# Redesigning a nanobody against a bacterial WbuC-family cupin fold metalloprotein

The target sequence is: MKLITFGMVDELIAKAGATSRLRINHNIHESLSDPVQRLFIAAWRSSYFRPHRHPEKSEFAIVIRGLFDVIFFDDDGVVTERISAGPGTDTFAMEIPAGRYHTWIPMAEQSVFFEVKAGPYDPAASLLFAPWSPAEGTAQVKEFQAWLHTARIGERIL

The starting nanobody, numbered sequentially along its chain, is: QVQLQESGGGLVQPGGSLRLSCAASGSDEYADQDGWYRQAPGKQREPVAISYEEFELQYAEPVKGRFTISRDNAQNKVYLQMNSLKPEDTAVYYCWLIHKEGEENSWGQGTQVTVSS

Here is the predicted structure of the unmutated complex.
Amino acid sequence: MKLITFGMVDELIAKAGATSRLRINHNIHESLSDPVQRLFIAAWRSSYFRPHRHPEKSEFAIVIRGLFDVIFFDDDGVVTERISAGPGTDTFAMEIPAGRYHTWIPMAEQSVFFEVKAGPYDPAASLLFAPWSPAEGTAQVKEFQAWLHTARIGERIL
Amino acid sequence: QVQLQESGGGLVQPGGSLRLSCAASGSDEYADQDGWYRQAPGKQREPVAISYEEFELQYAEPVKGRFTISRDNAQNKVYLQMNSLKPEDTAVYYCWLIHKEGEENSWGQGTQVTVSS
Repeated sequence: MKLITFGMVDELIAKAGATSRLRINHNIHESLSDPVQRLFIAAWRSSYFRPHRHPEKSEFAIVIRGLFDVIFFDDDGVVTERISAGPGTDTFAMEIPAGRYHTWIPMAEQSVFFEVKAGPYDPAASLLFAPWSPAEGTAQVKEFQAWLHTARIGERIL
Repeated sequence: QVQLQESGGGLVQPGGSLRLSCAASGSDEYADQDGWYRQAPGKQREPVAISYEEFELQYAEPVKGRFTISRDNAQNKVYLQMNSLKPEDTAVYYCWLIHKEGEENSWGQGTQVTVSS
């Protein structure tokens, strides 16, 4: 039996704050081979999730703490949807379809979501980053992140 | 761009041990995720041991408890300690990383591990 407590979530948030990317995963599954990958992701407001897609797998997510905006894009980087998700909103969970470019934007200082996806996990094959988005750790991230916070349907960063 | 070179493969009897080493050279020593993959004859390449910023270590089920990934950041090396080896562990082993900058996969050339009596 594995019990997940709010104290463990608080510890995960603290650990996330100590990382260079300001986020961290906590896996509940015991191996890469597990057919049901299930994990918590804790993130601070400034954490940058580079827009990406998962070619073959959907992901189910529940926001348990804080607030995220989830943004979807077409192939050219035009915003097609923007969804606020969290305990204080009407939307607390969603399924992200395979193949859709998307990103998570932490809107609260500290936020956590739970994610379920099909295994096995193969990190070399699981992510395709959006080529119009800046890579993590580059100077362009700051301006891109600022745009993401206010981006509306139909907009694209130039 | 990071260049990866594996060493430490070879022939070993069942129950034996090997330690694989991966030296990284190139633009930057920082990786987002790194680890080891393997490819047995006639099979797809599969992840064996993955490290995420040294905080989260994950293993494939068949190797859990027998293999240990570790890293020497000062020498920019990644290791795979393989204990209690079985014939089923026979494969080419590849060092892998995804670099924080550019977020590109980098692969080594592979090192053969053969476990046979």

None of these binders has been made or tested, so every structure and outcome here is a computed prediction.

## The framework face and its flanking loops

We begin with Q33E/N105K. In the starting nanobody, our parent, Gln33 hydrogen-bonds to target Tyr121, while Asn105 rests on target Ala124 and bonds to its backbone. Predicted binding deteriorates sharply. No reliable pose emerges, and either new charge could be responsible.

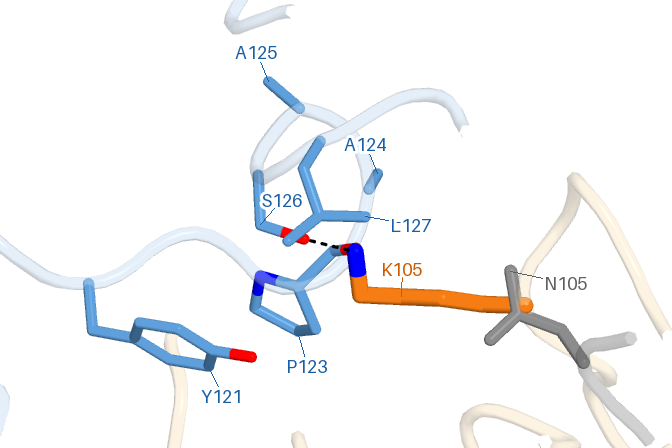
N105K near target Tyr121, Pro123 and Ala124, with the old side chain gray, the new one orange and the target's residues blue. The close-ups each come from a single predicted structure, whose polar contacts are dashed; the text counts only contacts that most of the models share.

Next comes Q33H/I50W, changing Gln33 again along with Ile50, which lies against target Leu32 and Pro123. This mutant is predicted to bind about as tightly as the parent, which we keep. The pose shifts: Trp50 covers the same residues, His33 meets target Phe129, and the salt bridge from binder Asp32 to target Arg21 disappears. Position 50 apparently has room for a ring.

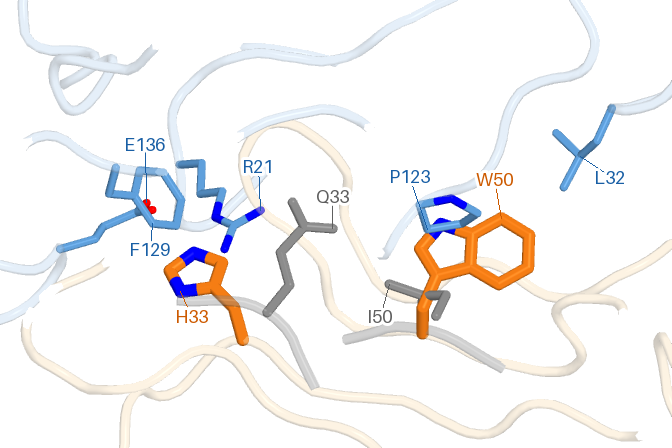
I50W and Q33H with target Arg21, Leu32, Pro123 and Phe129, the old binder overlaid on the new pose.

Y52A/Q58R alters CDR2, where Tyr52 packs against and hydrogen-bonds to target Arg21, and Gln58 bonds to target Asn27 and His29. After these mutations, predicted affinity is lower. The pose is uncertain, though removing a ring and replacing a neutral amide with a long cation could each disturb the fit.

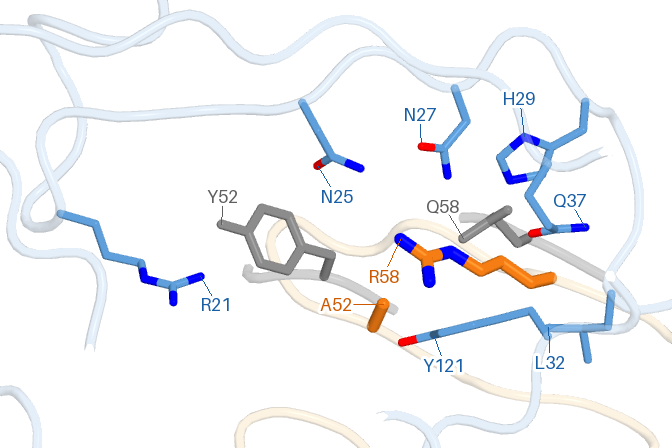
Q58R and Y52A among target Arg21, Asn27, His29 and Leu32.

W96Y replaces the CDR3 tryptophan that covers target Pro123 and Ala124. The result is a large predicted loss relative to the parent, with no convincing pose. These small nonpolar residues may need the broad indole surface, which tyrosine cannot match.

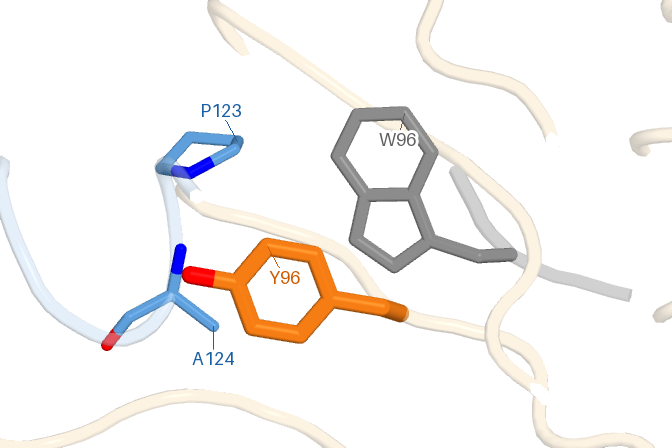
W96Y beside target Pro123 and Ala124.

N105Q lengthens the amide that bonds to the backbone of target Ala124. The models show a gain in affinity, and this becomes the parent. Gln105 keeps the same contacts, binder Glu103 adds packing against target Arg50 and Ala135, and binder Tyr52 leaves target Arg21. The extra methylene may let CDR3 settle better while preserving a neutral hydrogen-bonding group.

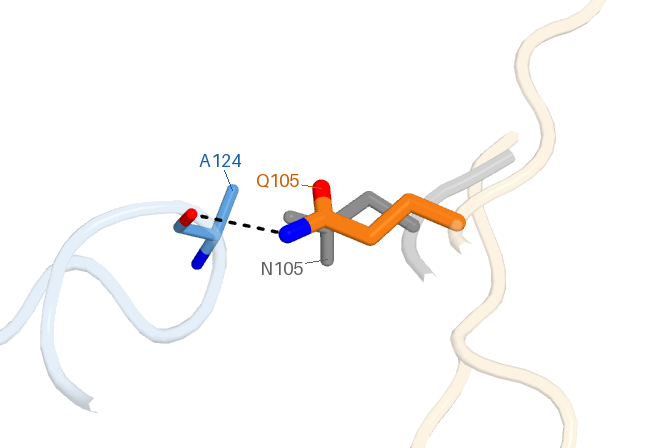
N105Q next to target Ala124.

## CDR3 and the CDR2 edge

K100A trims a CDR3 lysine that hydrogen-bonds to target Ser20 in the parent. Predicted binding weakens. Ala100 only grazes target Arg50 and Ala135, and binder Pro47 loses touch with target Leu32. Alanine probably lacks the reach to be useful here.

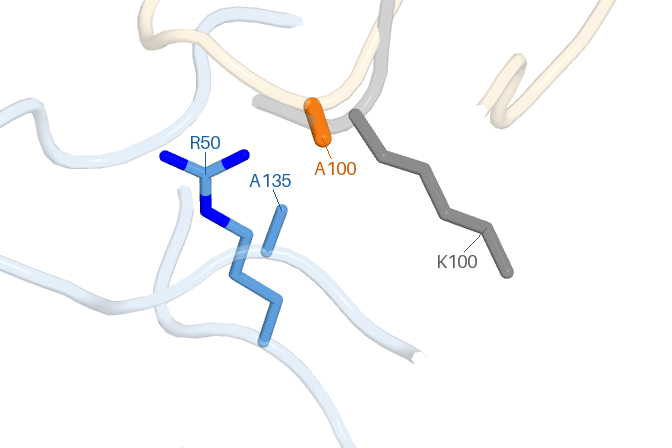
K100A with target Arg50 and Ala135, the old binder overlaid on the new pose.

Now take D32N/Y59R. Binder Asp32, in CDR1, forms a salt bridge with target Arg21, and Tyr59 pairs backbone to backbone with target Leu32. The mutant is predicted to be a much looser binder. Without a dependable pose, we cannot separate the loss of aspartate's charge from the arrival of arginine.

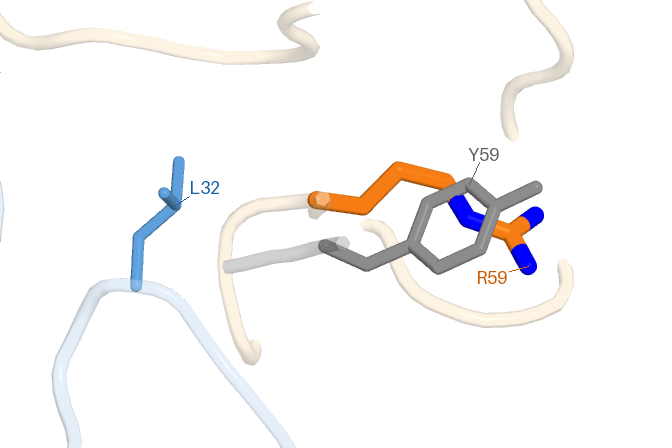
Y59R beside target Leu32.

I98Y enlarges a CDR3 residue that just brushes target Phe129. After this mutation, the computed affinity is lower. Yet Tyr98 does pack against Phe129, and binder Glu54 gains contact with target Thr19. The contacts do not explain the loss, so added packing is no guarantee of improvement.

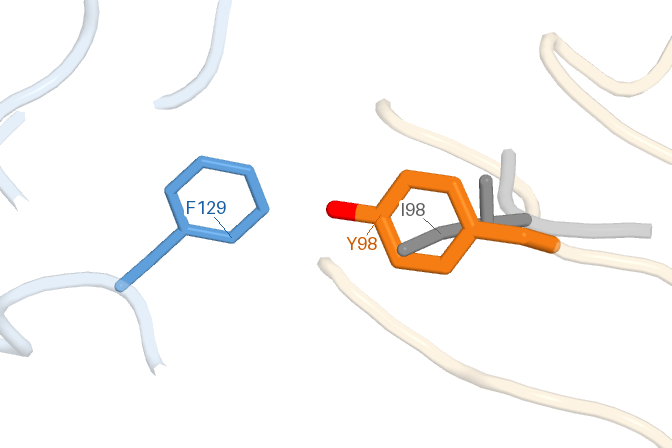
I98Y next to target Phe129.

E53D/E56R changes two CDR2 glutamates: Glu53 pairs with target Arg21, and Glu56 hydrogen-bonds to target Asn27. The prediction is a heavy loss against the parent, and the binder cannot be placed with confidence. Shortening one acid and reversing the other's charge could both disrupt this polar edge.

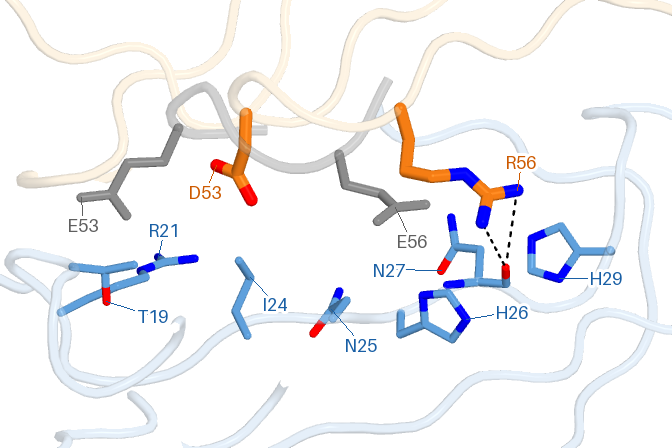
E56R and E53D near target Arg21, Asn25, His26 and Asn27.

In Y59K/E103P, we change the backbone partner of target Leu32 and also Glu103, which forms a salt bridge with target Arg50 and touches target Phe129 and Ala135. Modelled affinity drops. Lys59 preserves the backbone bond, whereas Pro103 retains only Phe129. The missing salt bridge is a plausible cost, although the lysine may contribute too.

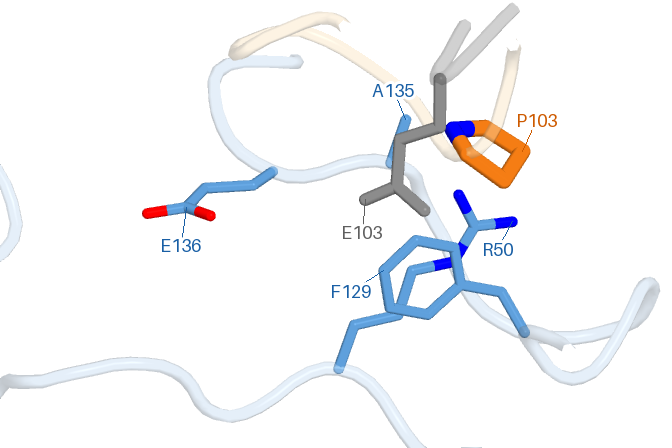
E103P among target Arg50, Phe129, Ala135 and Glu136.

## Target Arg21 and the adjoining strand

E29I/D32L replaces two CDR1 acids. Glu29 has no steady target contact, and Asp32 pairs with target Arg21. Predicted binding improves, so both mutations go forward. Ile29 makes no lasting contact either, while binder Leu32 packs against Arg21 and binder Gln58 bonds to target Asn27. The salt bridge from position 32 is dispensable here, perhaps because arginine also offers an aliphatic stem, but neither mutation is isolated.

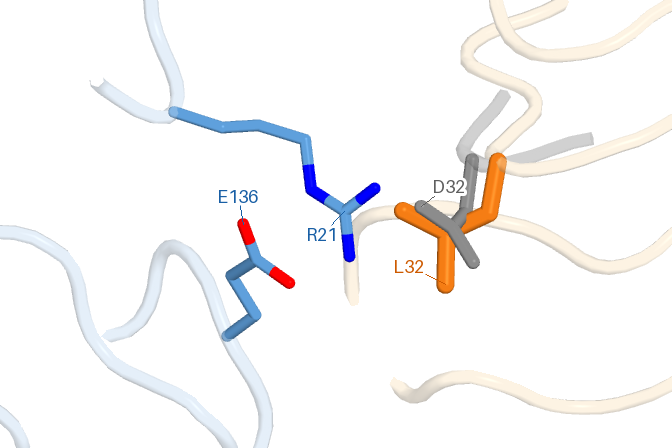
D32L with target Arg21 and Glu136.

E53T/I98Y changes Glu53, which packs and pairs with target Arg21, and Ile98, currently without a steady partner. This is predicted to be a far weaker binder than the parent. Thr53 scarcely reaches Arg21, binder Leu32 loses it too, and Tyr98 again meets target Phe129. Since I98Y was unfavorable alone, the two mutations may share the blame.

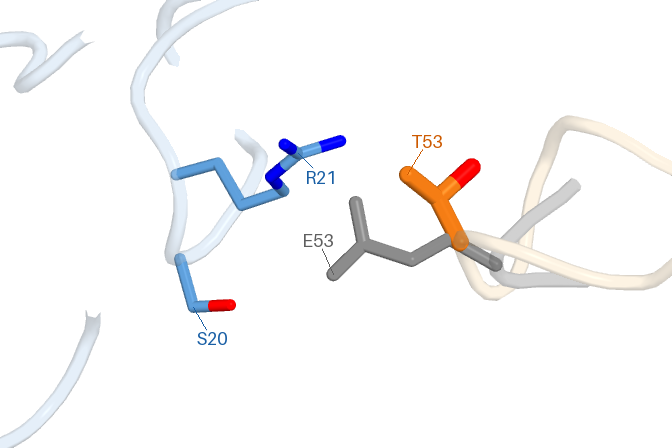
E53T near target Ser20 and Arg21.

Consider E56H/Q58S/W96I. Glu56 and Gln58 hydrogen-bond to target Asn27, Gln58 also bonds to target His29, and Trp96 covers target Pro123 and Ala124. After these mutations, predicted affinity is much lower, with no trustworthy pose. That fits the earlier loss on shrinking Trp96, but two polar contacts are altered as well.

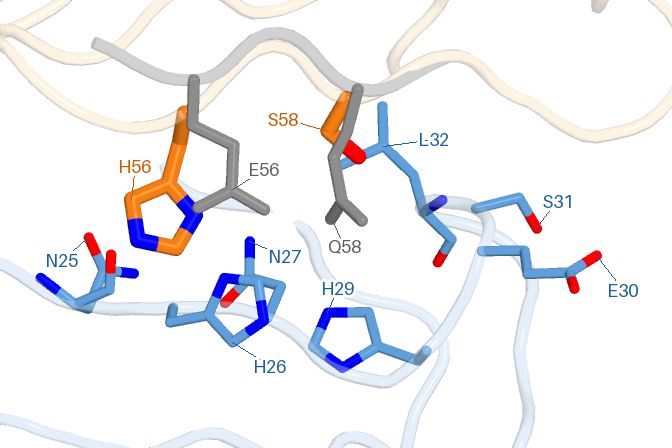
E56H and Q58S near target Asn27, His29 and Leu32, the mutant overlaid on the parent's pose.

Y52E/E54G/E103D spans two loops. Tyr52 now lies against target Tyr121, Glu54 has no steady contact, and Glu103 pairs with target Arg50 while sitting close to the like charge of target Glu136. The result is a predicted gain, giving us a new parent.

Glu52 forms a salt bridge with target Arg21, and binder Glu53 bonds to target Ser20 and Arg21. Gly54 skims the target strand from Arg23 to Asn25. Asp103 touches only target Phe129, which binder Leu32 now contacts in place of Arg21. A new ion pair, a more flexible turn and less repulsion may all help.

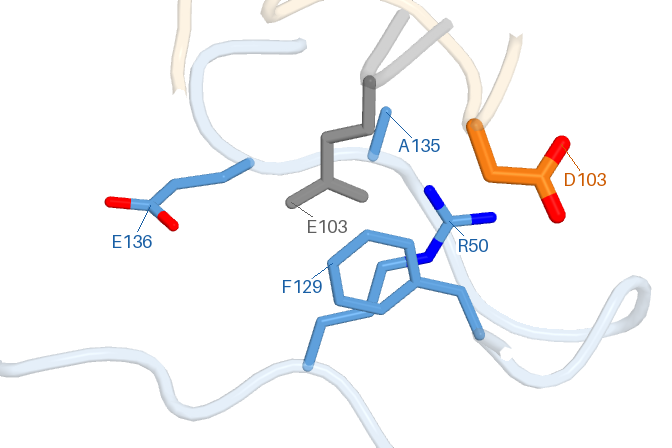
E103D among target Arg50, Phe129, Ala135 and Glu136.

## Around target Leu32, Arg50 and Phe129

Y59E/D103E changes the tyrosine paired with the backbone of target Leu32 and lengthens the aspartate resting on target Phe129. The models show a loss in affinity. Glu59 keeps the backbone bond, and Glu103 regains target Arg50 but again crowds target Glu136. Binder Phe55 and Glu56 also lose contacts with target Asn25. Repulsion may offset the salt bridge, or losing Tyr59 may unsettle CDR2.

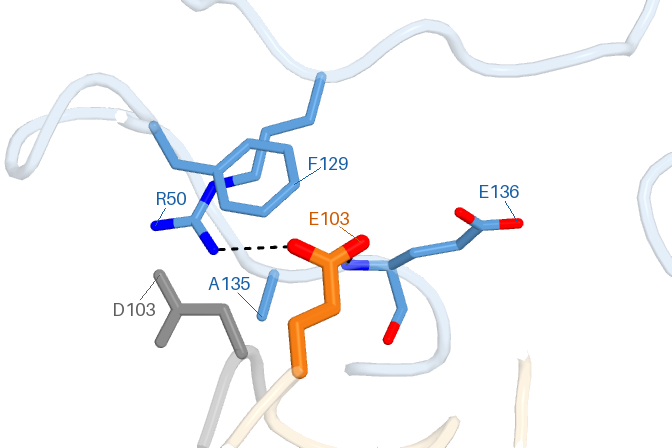
D103E with target Arg50, Phe129 and Glu136, the old binder overlaid on the new pose.

E52L/E56S/D103I removes three acids. Glu52 pairs with target Arg21, Glu56 hydrogen-bonds along target Asn25, His26 and Asn27, and Asp103 touches target Phe129. Predicted binding deteriorates greatly. Leu52 and Ser56 make only glancing contact, while Ile103 packs against target Arg50 and Phe129. That packing probably cannot replace the lost ion pair and hydrogen bonds.

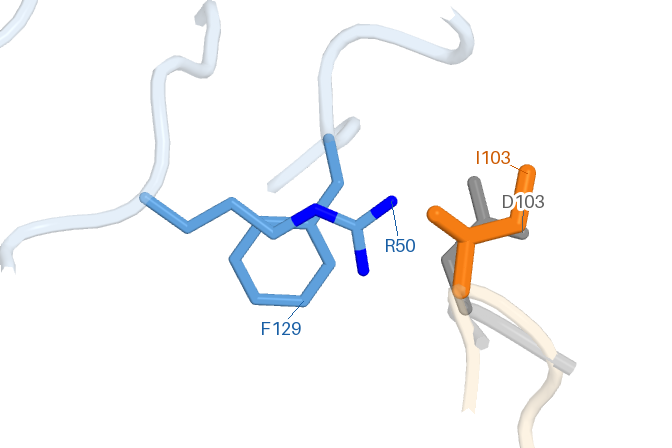
D103I beside target Arg50 and Phe129.

With L32Y/G54E, we enlarge the binder leucine on target Phe129 and the glycine skimming target Arg23 to Asn25. The mutant is expected to bind far more loosely. Neither new residue holds a steady contact, binder Glu52 loses its salt bridge, and binder Glu53 loses its bonds to target Ser20 and Arg21. Glu54 was tolerated in earlier parents, so this particular CDR2 arrangement may need glycine, or the tyrosine may displace it.

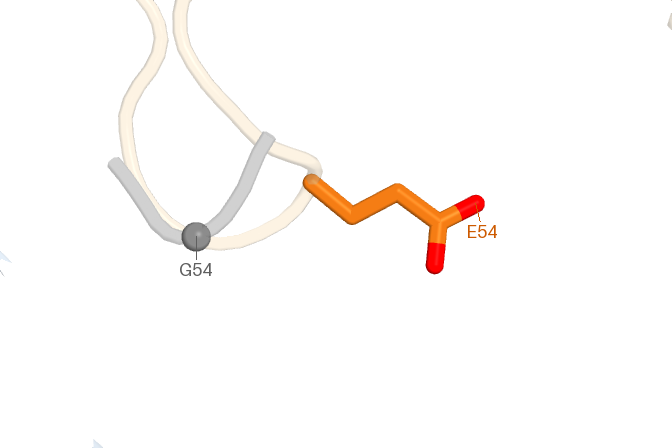
G54E, the old binder overlaid on the new pose, with no target residue near enough to appear.

D34A/I50Y changes Asp34, which has no steady target contact, and Ile50, which lies on target Leu32 and Pro123. After these mutations, predicted affinity is higher, and we keep both. Tyr50 retains those partners and adds target Tyr121, while binder Leu32 moves from target Phe129 to Glu136. The ring plausibly fills this nonpolar patch better, though Ala34 could help indirectly without touching the target.

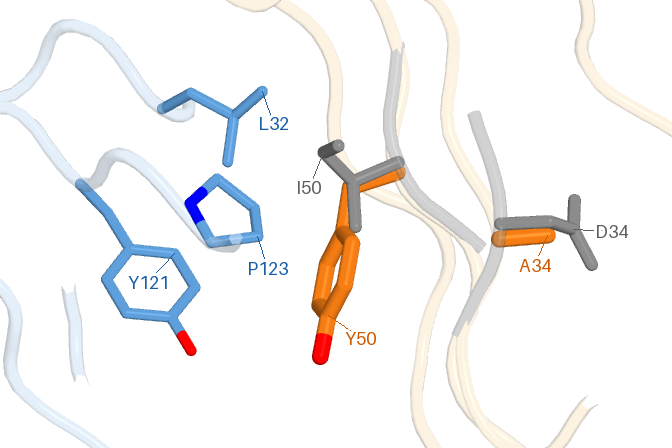
I50Y and D34A with target Leu32, Tyr121 and Pro123.

## The whole interface

The best design carries E29I/D32L/D34A/I50Y/Y52E/E54G/E103D/N105Q. It is predicted to bind far better than the starting nanobody, with a confidently modelled interface.

Its sequence is: QVQLQESGGGLVQPGGSLRLSCAASGSDIYALQAGWYRQAPGKQREPVAYSEEGFELQYAEPVKGRFTISRDNAQNKVYLQMNSLKPEDTAVYYCWLIHKEGDEQSWGQGTQVTVSS

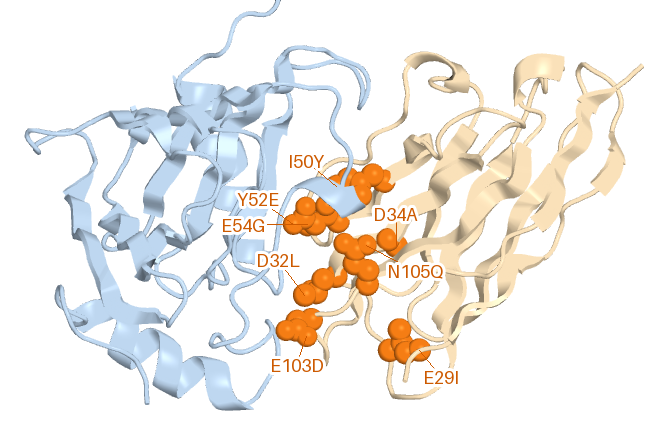
The final complex, with the target pale blue, the binder pale orange and side chains that differ from the start as orange spheres.

So what does this target want? The predictions favor broad nonpolar cover over target Leu32 and Tyr121 to Ala124, supplied by binder Tyr50 and Trp96 with framework Tyr37, Pro47 and Trp107. Binder Gln105 adds a neutral amide for the backbone of target Ala124.

Along CDR2, they favor glutamates at 52 and 53 facing target Arg21, followed by a small, flexible Gly54. Binder Phe55, Glu56 and Gln58 supply packing and hydrogen bonds along target Arg23 to His29. Binder Tyr59 pairs with the backbone of target Leu32, and framework Glu61 and Lys64 hold target Glu30 to Ser33.

On the CDR3 side, they favor a long Lys100, which ends up against target Gly137, and a short acid at 103, which in the final model pairs with target Arg50 without crowding target Glu136. Leucine suits binder position 32, although its partner varies.

The clearest things to avoid, each computed as a single mutation, are tyrosine at binder positions 96 or 98 and alanine at 100. The predictions also disfavor charged residues at 59, lysine at 105, and replacing the glutamates at 52, 53 or 56, but those lessons come from combined mutations and are less certain.